# Reshaping a nanobody against a YncE family protein

The target is a YncE family protein from *Priestia megaterium*.

Target sequence, possibly a single domain: SVIDGLTNTVISTISVETYPTDIGINSATNRIYISNRGSNTVSVIDAITNTVMAIIPVGNQPTGIEVNSSNNQIYVTHEVENTISVIDGLTNIVVATVPVTSPMANIDEDLSLE

Starting nanobody, numbered sequentially like the target: QVQLVESGGGLVQPGGSLRLSCAASGIDSDYLFMGWYRQAPGKQRELVARSFSDGSTSYADSVKGRFTISRDNDKSTVYLQMNSLKPEDTAVYYCNIMEIFRSTGEVTNSWGQGTQVTVSS

Structure prediction before any mutation:
């Protein structure tokens, strides 16, 4: 193939969305999740085929990503909205959007201290 | 642009060991993973081992318990320790890196030239 005749050449380039911010990894499924703060999406990369397999709309300005590989769920933090989107890793669908429940973080930011 | 240089291949007897190295230079972005694929004559290229940027790893079932992927402290070199080698492990082994360029949203997938591993008596 043409690939076999090229030395250290990039053989493919794919695009995620705007302002990728955080990366979550499920090594058990070989999937990579990238939060795109600028486009309000999460890109899902299939690390076996090296392709973007899904672009998941989420809430505004996703920043943090955490992957729970034991239940194949992906948690996406929306710091401006103080919410978390929960993505089912099998279907790549947002199945819940919940308020941030960190013990002290919301209290520090709440207007109740004003 | 990244350049990948594999080394450490060779001829070894069954049950022997080899350590492959992949030196990556020209990295000017974040990486998503570094790893190794292999391709035997007449067969499709297959994943051997992968080290993701978060430190987690993934292995093909056929090499679990025998091969170990690792990286040096600066993460510019990835290693594949191959123990208990079998004739079935004979293949060209390719280093592979996936990088993300946050400013453009581009993701690139790069391959080295490969290093031959031959397991025979």
């Amino acid at each position: 193939s043409v690939i076999d005749g090229l030395t250290n050449t990039v053989i493919s380039t794919i695009s995620v969305e705007t302002y990728p911010t955080d990366i979550g990894i499920n090594s058990a499924t070989n999937r990579i999740y990238i939060s795109n703060r600028g486009s309000n999406t999460v890109s899902v990369i299939d690390a076996i085929t090296n392709t973007v397999m899904a672009i998941i709309p989420v809430g505004n300005q996703p920043t943090g990503i955490e992957v729970n590989s034991s239940n194949n769920q992906i948690y996406v933090t929306h710091e401006v909205e103080n919410t978390i989107s929960v993505i089912d890793g099998l279907t790549n669908i947002v199945v819940a959007t919940v308020p941030v429940t960190s013990p002290m973080a919301n209290i520090d930011e709440d207007l109740s201290l004003e | 642009q990244v350049q990948l240089v594999e080394s450490g291949g060779g001829l070894v007897q069954p049950g022997g060991s080899l350590r492959l190295s992949c030196a990556a230079s020209g990295i000017d972005s974040d990486y998503l993973f570094m790893g190794w694929y292999r391709q035997a004559p007449g067969k499709q290229r297959e994943l051997v081992a992968r080290s993701f940027s978060d430190g987690s790893t993934s292995y093909a079932d056929s090499v679990k318990g025998r091969f170990t992927i690792s990286r040096d402290n600066d993460k510019s070199t990835v290693y594949l320790q191959m123990n208990s080698l079998k004739p079935e492990d004979t293949a060209v082994y390719y280093c592979n890196i996936m990088e993300i360029f946050r400013s453009t949203g581009e993701v690139t997938n790069s391959w080295g030239q490969g290093t031959q591993v031959t397991v025979s008596s």

Every structure and binding outcome here comes from computation rather than experiment.

## CDR3 and its CDR2 neighbors

The predicted affinity conferred by Ile100Leu roughly equals that of the starting design, which remains the current lead. In CDR3, leucine keeps isoleucine's contacts with target Pro20 and Ile34 and adds Ile23, while binder Thr108 loses target Thr13. This greasy patch seems to accept either shape.

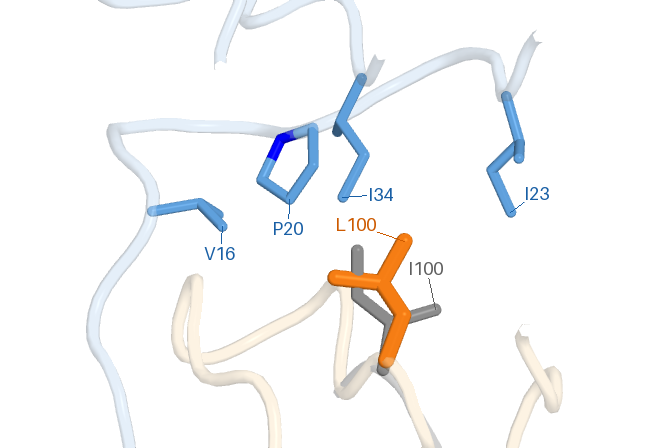
Ile100Leu near target Pro20, Ile23 and Ile34, with the old side chain gray, the new one orange and target residues blue. The close-ups each come from a single predicted structure, whose polar contacts are dashed; only those that persist from model to model count as bonds in the text.

Together, Phe52Gly and Val107Trp make the nanobody bind far worse in the prediction. No reliable complex emerges. Glycine removes a CDR2 ring that covered target Ile25, Ile32 and Ala47, while tryptophan may crowd the spot where valine met target Ile14 and Ile45. Either could be responsible.

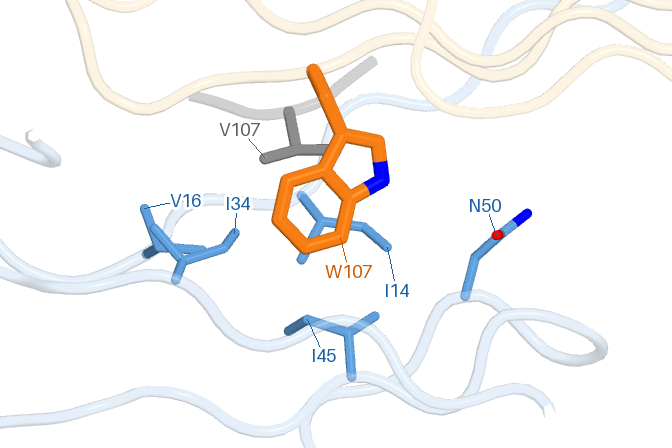
Val107Trp near target Ile14, Val16, Ile34 and Ile45.

As a result of Gly105Trp, predicted affinity is lost. The backbone hydrogen bond to target Val16 survives, and the ring reaches Thr18, Tyr19 and Pro20, but binder Val107 stops nestling against target Ile14. A side chain here may unsettle the loop.

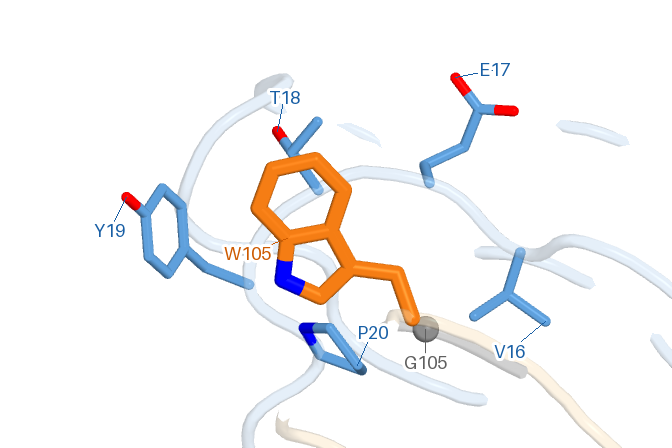
Gly105Trp beside target Val16 through Pro20.

The variant with Asp54Pro and Asn109Trp loses a great deal of predicted affinity. Proline gives up aspartate's contact with target Ile25. Tryptophan keeps asparagine's hold on target Ser12 and Asn50, adding an Ile14 contact and a hydrogen bond to Asn50, while CDR1 contacts rearrange. Proline's rigidity or tryptophan's bulk could outweigh those additions.

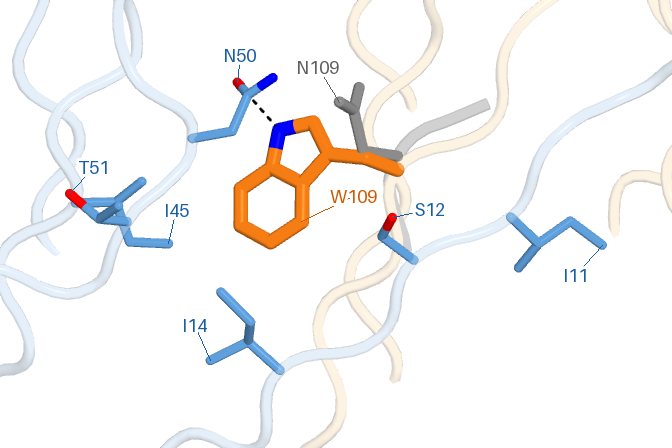
Asn109Trp near target Ser12, Ile14 and Asn50.

Against the current lead, the combination of Ser53Arg, Glu106Asp and Asn109Asp likely loses on binding. Arginine reaches target Ile23 and Ile25, where serine only grazed Ile25. Asp106 and Asp109 add hydrogen bonds to target Ser15 and Asn50 respectively, while binder Arg50 loses its bond to target Asn30. Placing charge against isoleucines may be costly, but that change is not isolated.

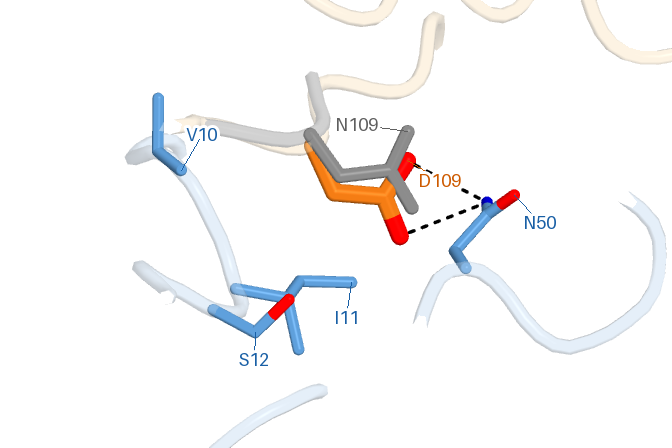
Asn109Asp near target Ser12 and Asn50.

The predicted affinity conferred by Phe52Tyr with Thr108Leu exceeds that of the current lead, so both carry forward. Tyrosine keeps phenylalanine's contacts and hydrogen-bonds to target Asn30, which binder Arg50 releases. Leucine trades threonine's contact with target Thr13 for Ile11, a natural hydrophobic partner. Either change could supply the gain.

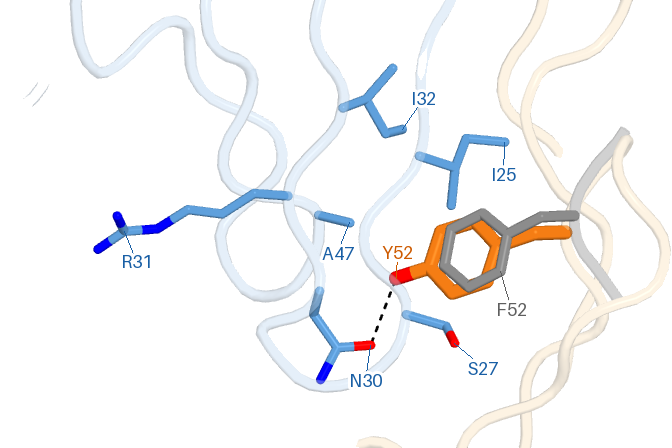
Phe52Tyr near target Ile25, Ser27, Asn30, Ile32 and Ala47.

## The CDR3 tip and surrounding loops

Thr57Gln, Arg102Ile and Val107Phe together make predicted binding far worse. Position 57 still just brushes target Ser27. Isoleucine cannot reproduce arginine's hydrogen bond to the target Thr21 backbone. Phenylalanine shifts valine's side-chain contact from target Ile14 toward Val16 and Ile34, and the binder's N-terminal framework lets go of target Thr7 and Thr9.

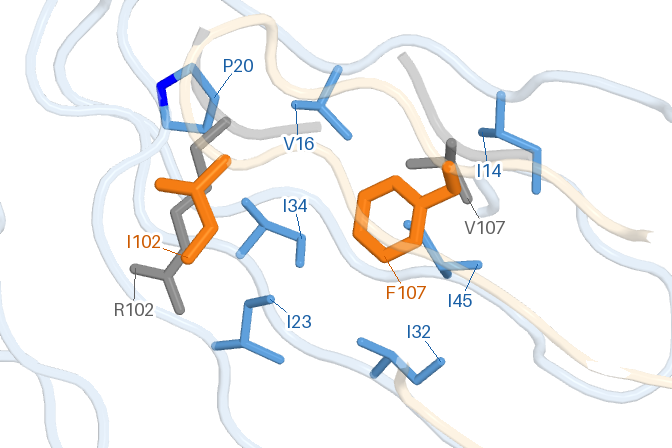
Val107Phe and Arg102Ile near target Ile14, Val16, Pro20, Ile34 and Ile45.

With Tyr31Trp and Gly105Ala, modelled affinity falls. Neither ring at CDR1 position 31 touches the target consistently. Alanine keeps glycine's backbone bond to target Val16 and adds contact with Val16 and Pro20, so these contacts do not explain the decline.

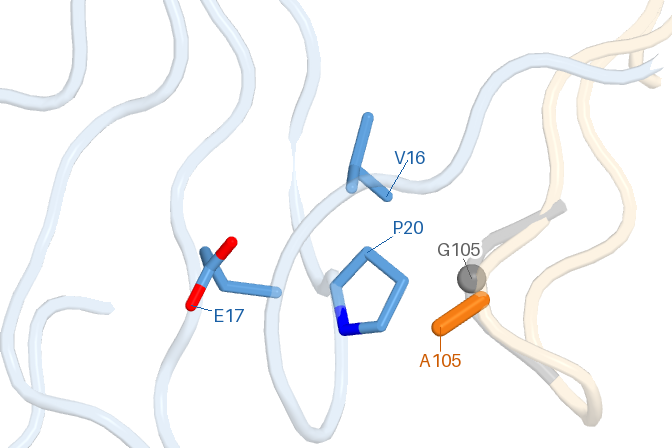
Gly105Ala near target Val16, Glu17 and Pro20.

The variant carrying Ser56Trp and Asn109Arg loses much of its predicted affinity. The model cannot place it with confidence. Serine had hydrogen-bonded to target Ser27, and asparagine had rested against target Asn50 while pairing with the Ser12 backbone. Either larger replacement might obstruct the fit.

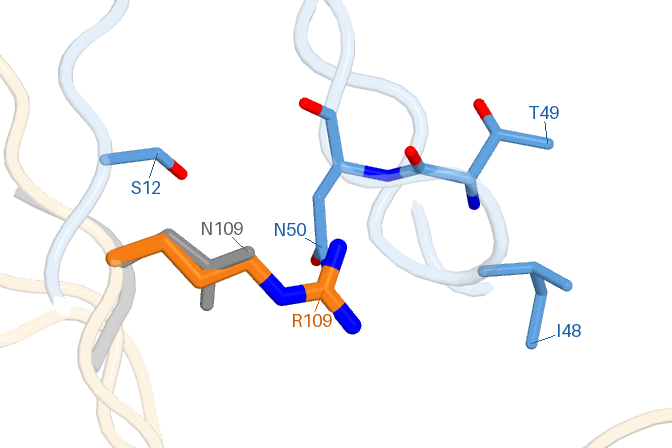
Asn109Arg near target Ser12 and Asn50, with the variant laid onto the earlier design's pose.

Against the current lead, Arg102Asn likely loses on binding by a wide margin. No dependable docking arrangement remains. Asparagine can donate hydrogen bonds, but is probably too short to reach the target Thr21 backbone as arginine does. The isoleucine tried earlier also lacked that bond.

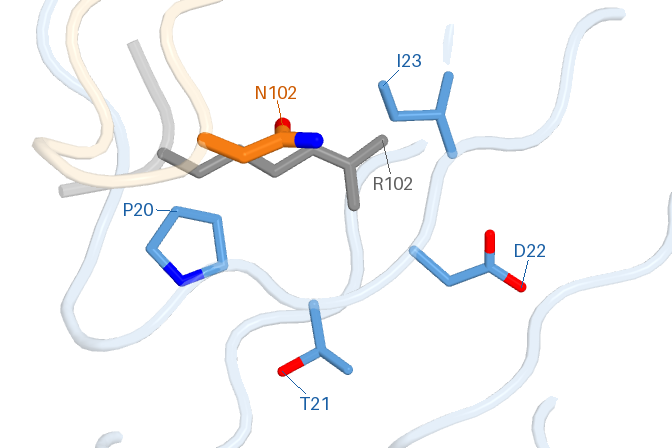
Arg102Asn near target Pro20 through Ile23.

The predicted affinity conferred by Gly105Lys with Leu108Tyr trails far behind the current lead's. Tyrosine retains leucine's contact with target Ile11. Lysine touches target Pro20, but the backbone bond to Val16 disappears, as does the bond from binder Gln113 to target Asn8. This suggests a loosened pairing along the target's strand.

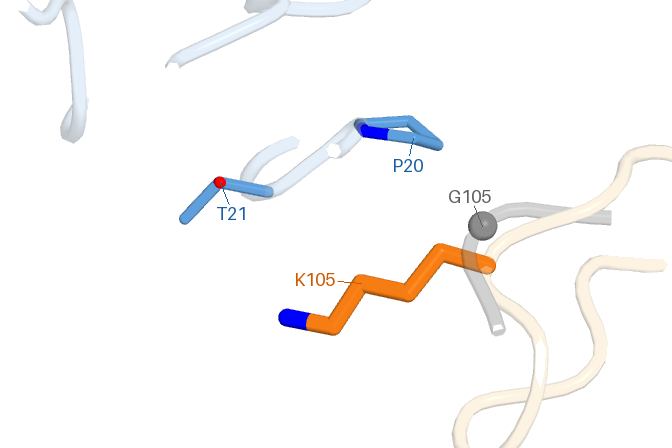
Gly105Lys near target Pro20 and Thr21, with the old binder laid onto the new pose.

Gly105Ile makes the nanobody bind far worse in the model. The predicted complex becomes too uncertain to read. Like Gly105Trp, this change isolates the position, suggesting that the loop needs glycine's small size or backbone freedom beside target Val16.

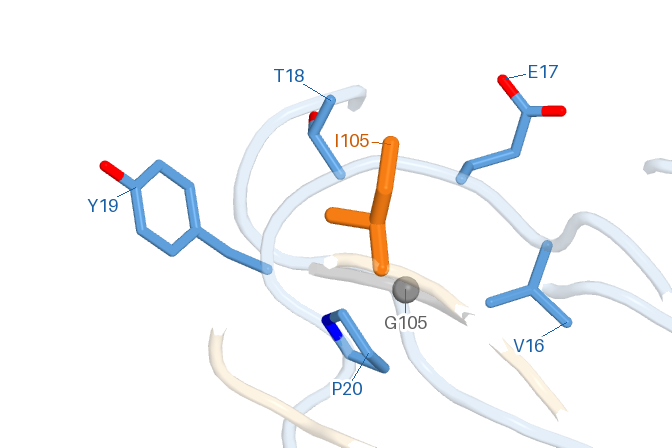
Gly105Ile beside target Val16 through Pro20.

As a result of Ser58Asn, Met98Leu and Ser103Gly, predicted affinity is gained, and this variant becomes the current lead. In CDR2, asparagine keeps serine's hydrogen bond to target Asn30 and adds one to the Ser27 backbone. Leucine touches target Asn50 as methionine did. Gly103 bonds to the target Pro20 backbone where serine had no steady contact, perhaps because glycine turns more freely. Binder Tyr31 and Phe33 also take over target Ile23 from Leu32. The credit cannot be divided among the changes.

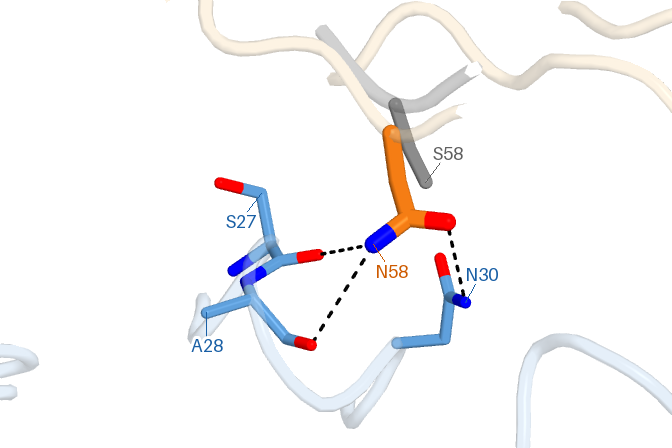
Ser58Asn near target Ser27, Ala28 and Asn30.

## CDR1 and the face beside it

On this background, the variant with Tyr31Trp and Gly105Ala loses predicted affinity. Tyr31 now hydrogen-bonds to target Asp22 and leans on Ile23, and tryptophan does neither. Alanine again keeps the target Val16 bond and touches Pro20. The lost tyrosine contacts may matter, but this pair also did worse before they existed.

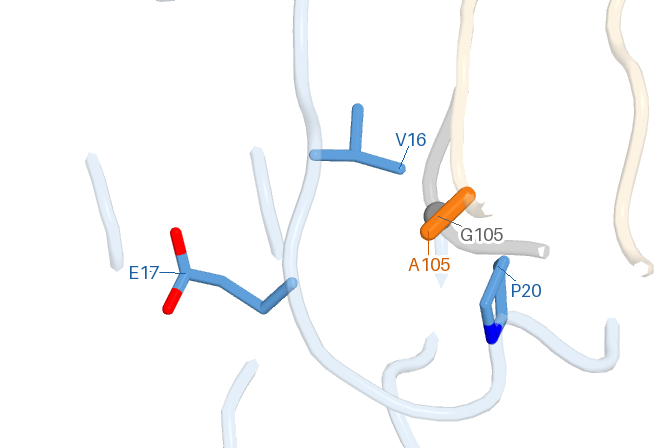
Gly105Ala beside target Val16, Glu17 and Pro20.

Against the current lead, the combination of Leu32Tyr, Gly105Ala and Val107Leu likely loses on binding. Position 32 has no steady target contact before or after, and both CDR3 positions keep their backbone bonds. Leu107 shifts from target Ile14 toward Val16 and Ile34, as phenylalanine did. Binder Phe33 loses target Ile23 and binder Leu98 loses target Asn50, hinting at a poorer overall fit.

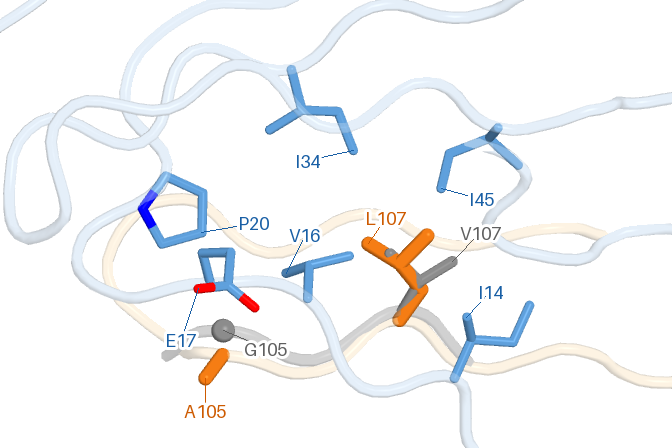
Val107Leu and Gly105Ala near target Ile14, Val16, Pro20, Ile34 and Ile45.

The predicted affinity conferred by Phe33Ser exceeds that of the current lead, and the change is kept. Phenylalanine touched target Ile23, Ile25 and Ile32, whereas serine makes no lasting contact. The nanobody shifts: its Tyr31 settles against target Asp22, Leu47 against target Ser27 and Arg50 against target Ile25, while its Tyr37 releases target Ala47 and Ile48. Removing the ring may allow a better seating, with binder Leu98 now covering those same isoleucines.

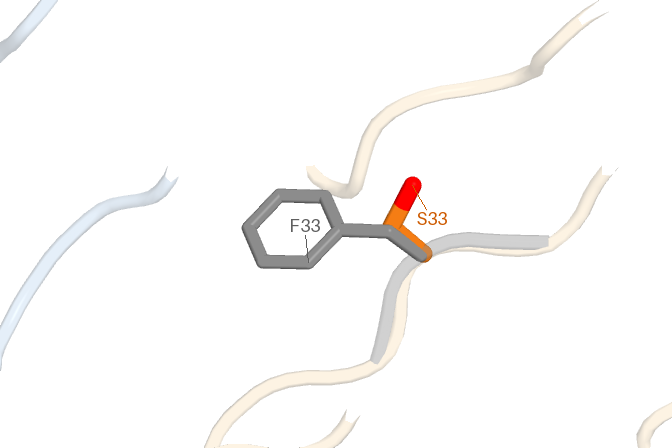
Phe33Ser, with the old binder laid onto the new pose and no target residue close enough to draw.

## The whole interface

The best design combines Phe33Ser, Phe52Tyr, Ser58Asn, Met98Leu, Ser103Gly and Thr108Leu. It is predicted to bind far better than the start, with a confidently modelled interface.

Final sequence: QVQLVESGGGLVQPGGSLRLSCAASGIDSDYLSMGWYRQAPGKQRELVARSYSDGSTNYADSVKGRFTISRDNDKSTVYLQMNSLKPEDTAVYYCNILEIFRGTGEVLNSWGQGTQVTVSS

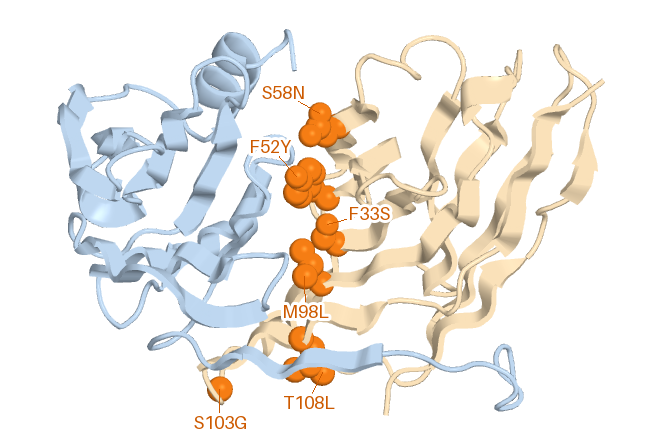
The final complex, with the target pale blue, the binder pale orange and side chains that differ from the start as orange spheres.

The predictions favor an extended binder strand, with Gly105, Val107, Asn109 and Trp111 pairing backbone to backbone with target Val16, Ile14, Ser12 and Val10. Glycine is preferred at 105. Valine at 107 and asparagine at 109 are the safer choices, although their replacements were only tried alongside other changes.

They also favor aliphatic side chains on the target's hydrophobic patches: binder Leu98 over target Ile23, Ile25 and Ile32, binder Ile100 near target Pro20, and binder Leu108 against target Ile11. Binder Tyr52 lies against target Ile25. The polar anchors are Arg102, a long donor reaching the target Pro20 and Thr21 backbone, and Tyr31, which bonds to target Asp22.

The predictions argue against adding a side chain at binder position 105, shortening Arg102 or restoring the ring at 33 in this design. Binder Asp54 also ends up near target Glu66 and Asp108, a possible repulsion whose cost remains untested.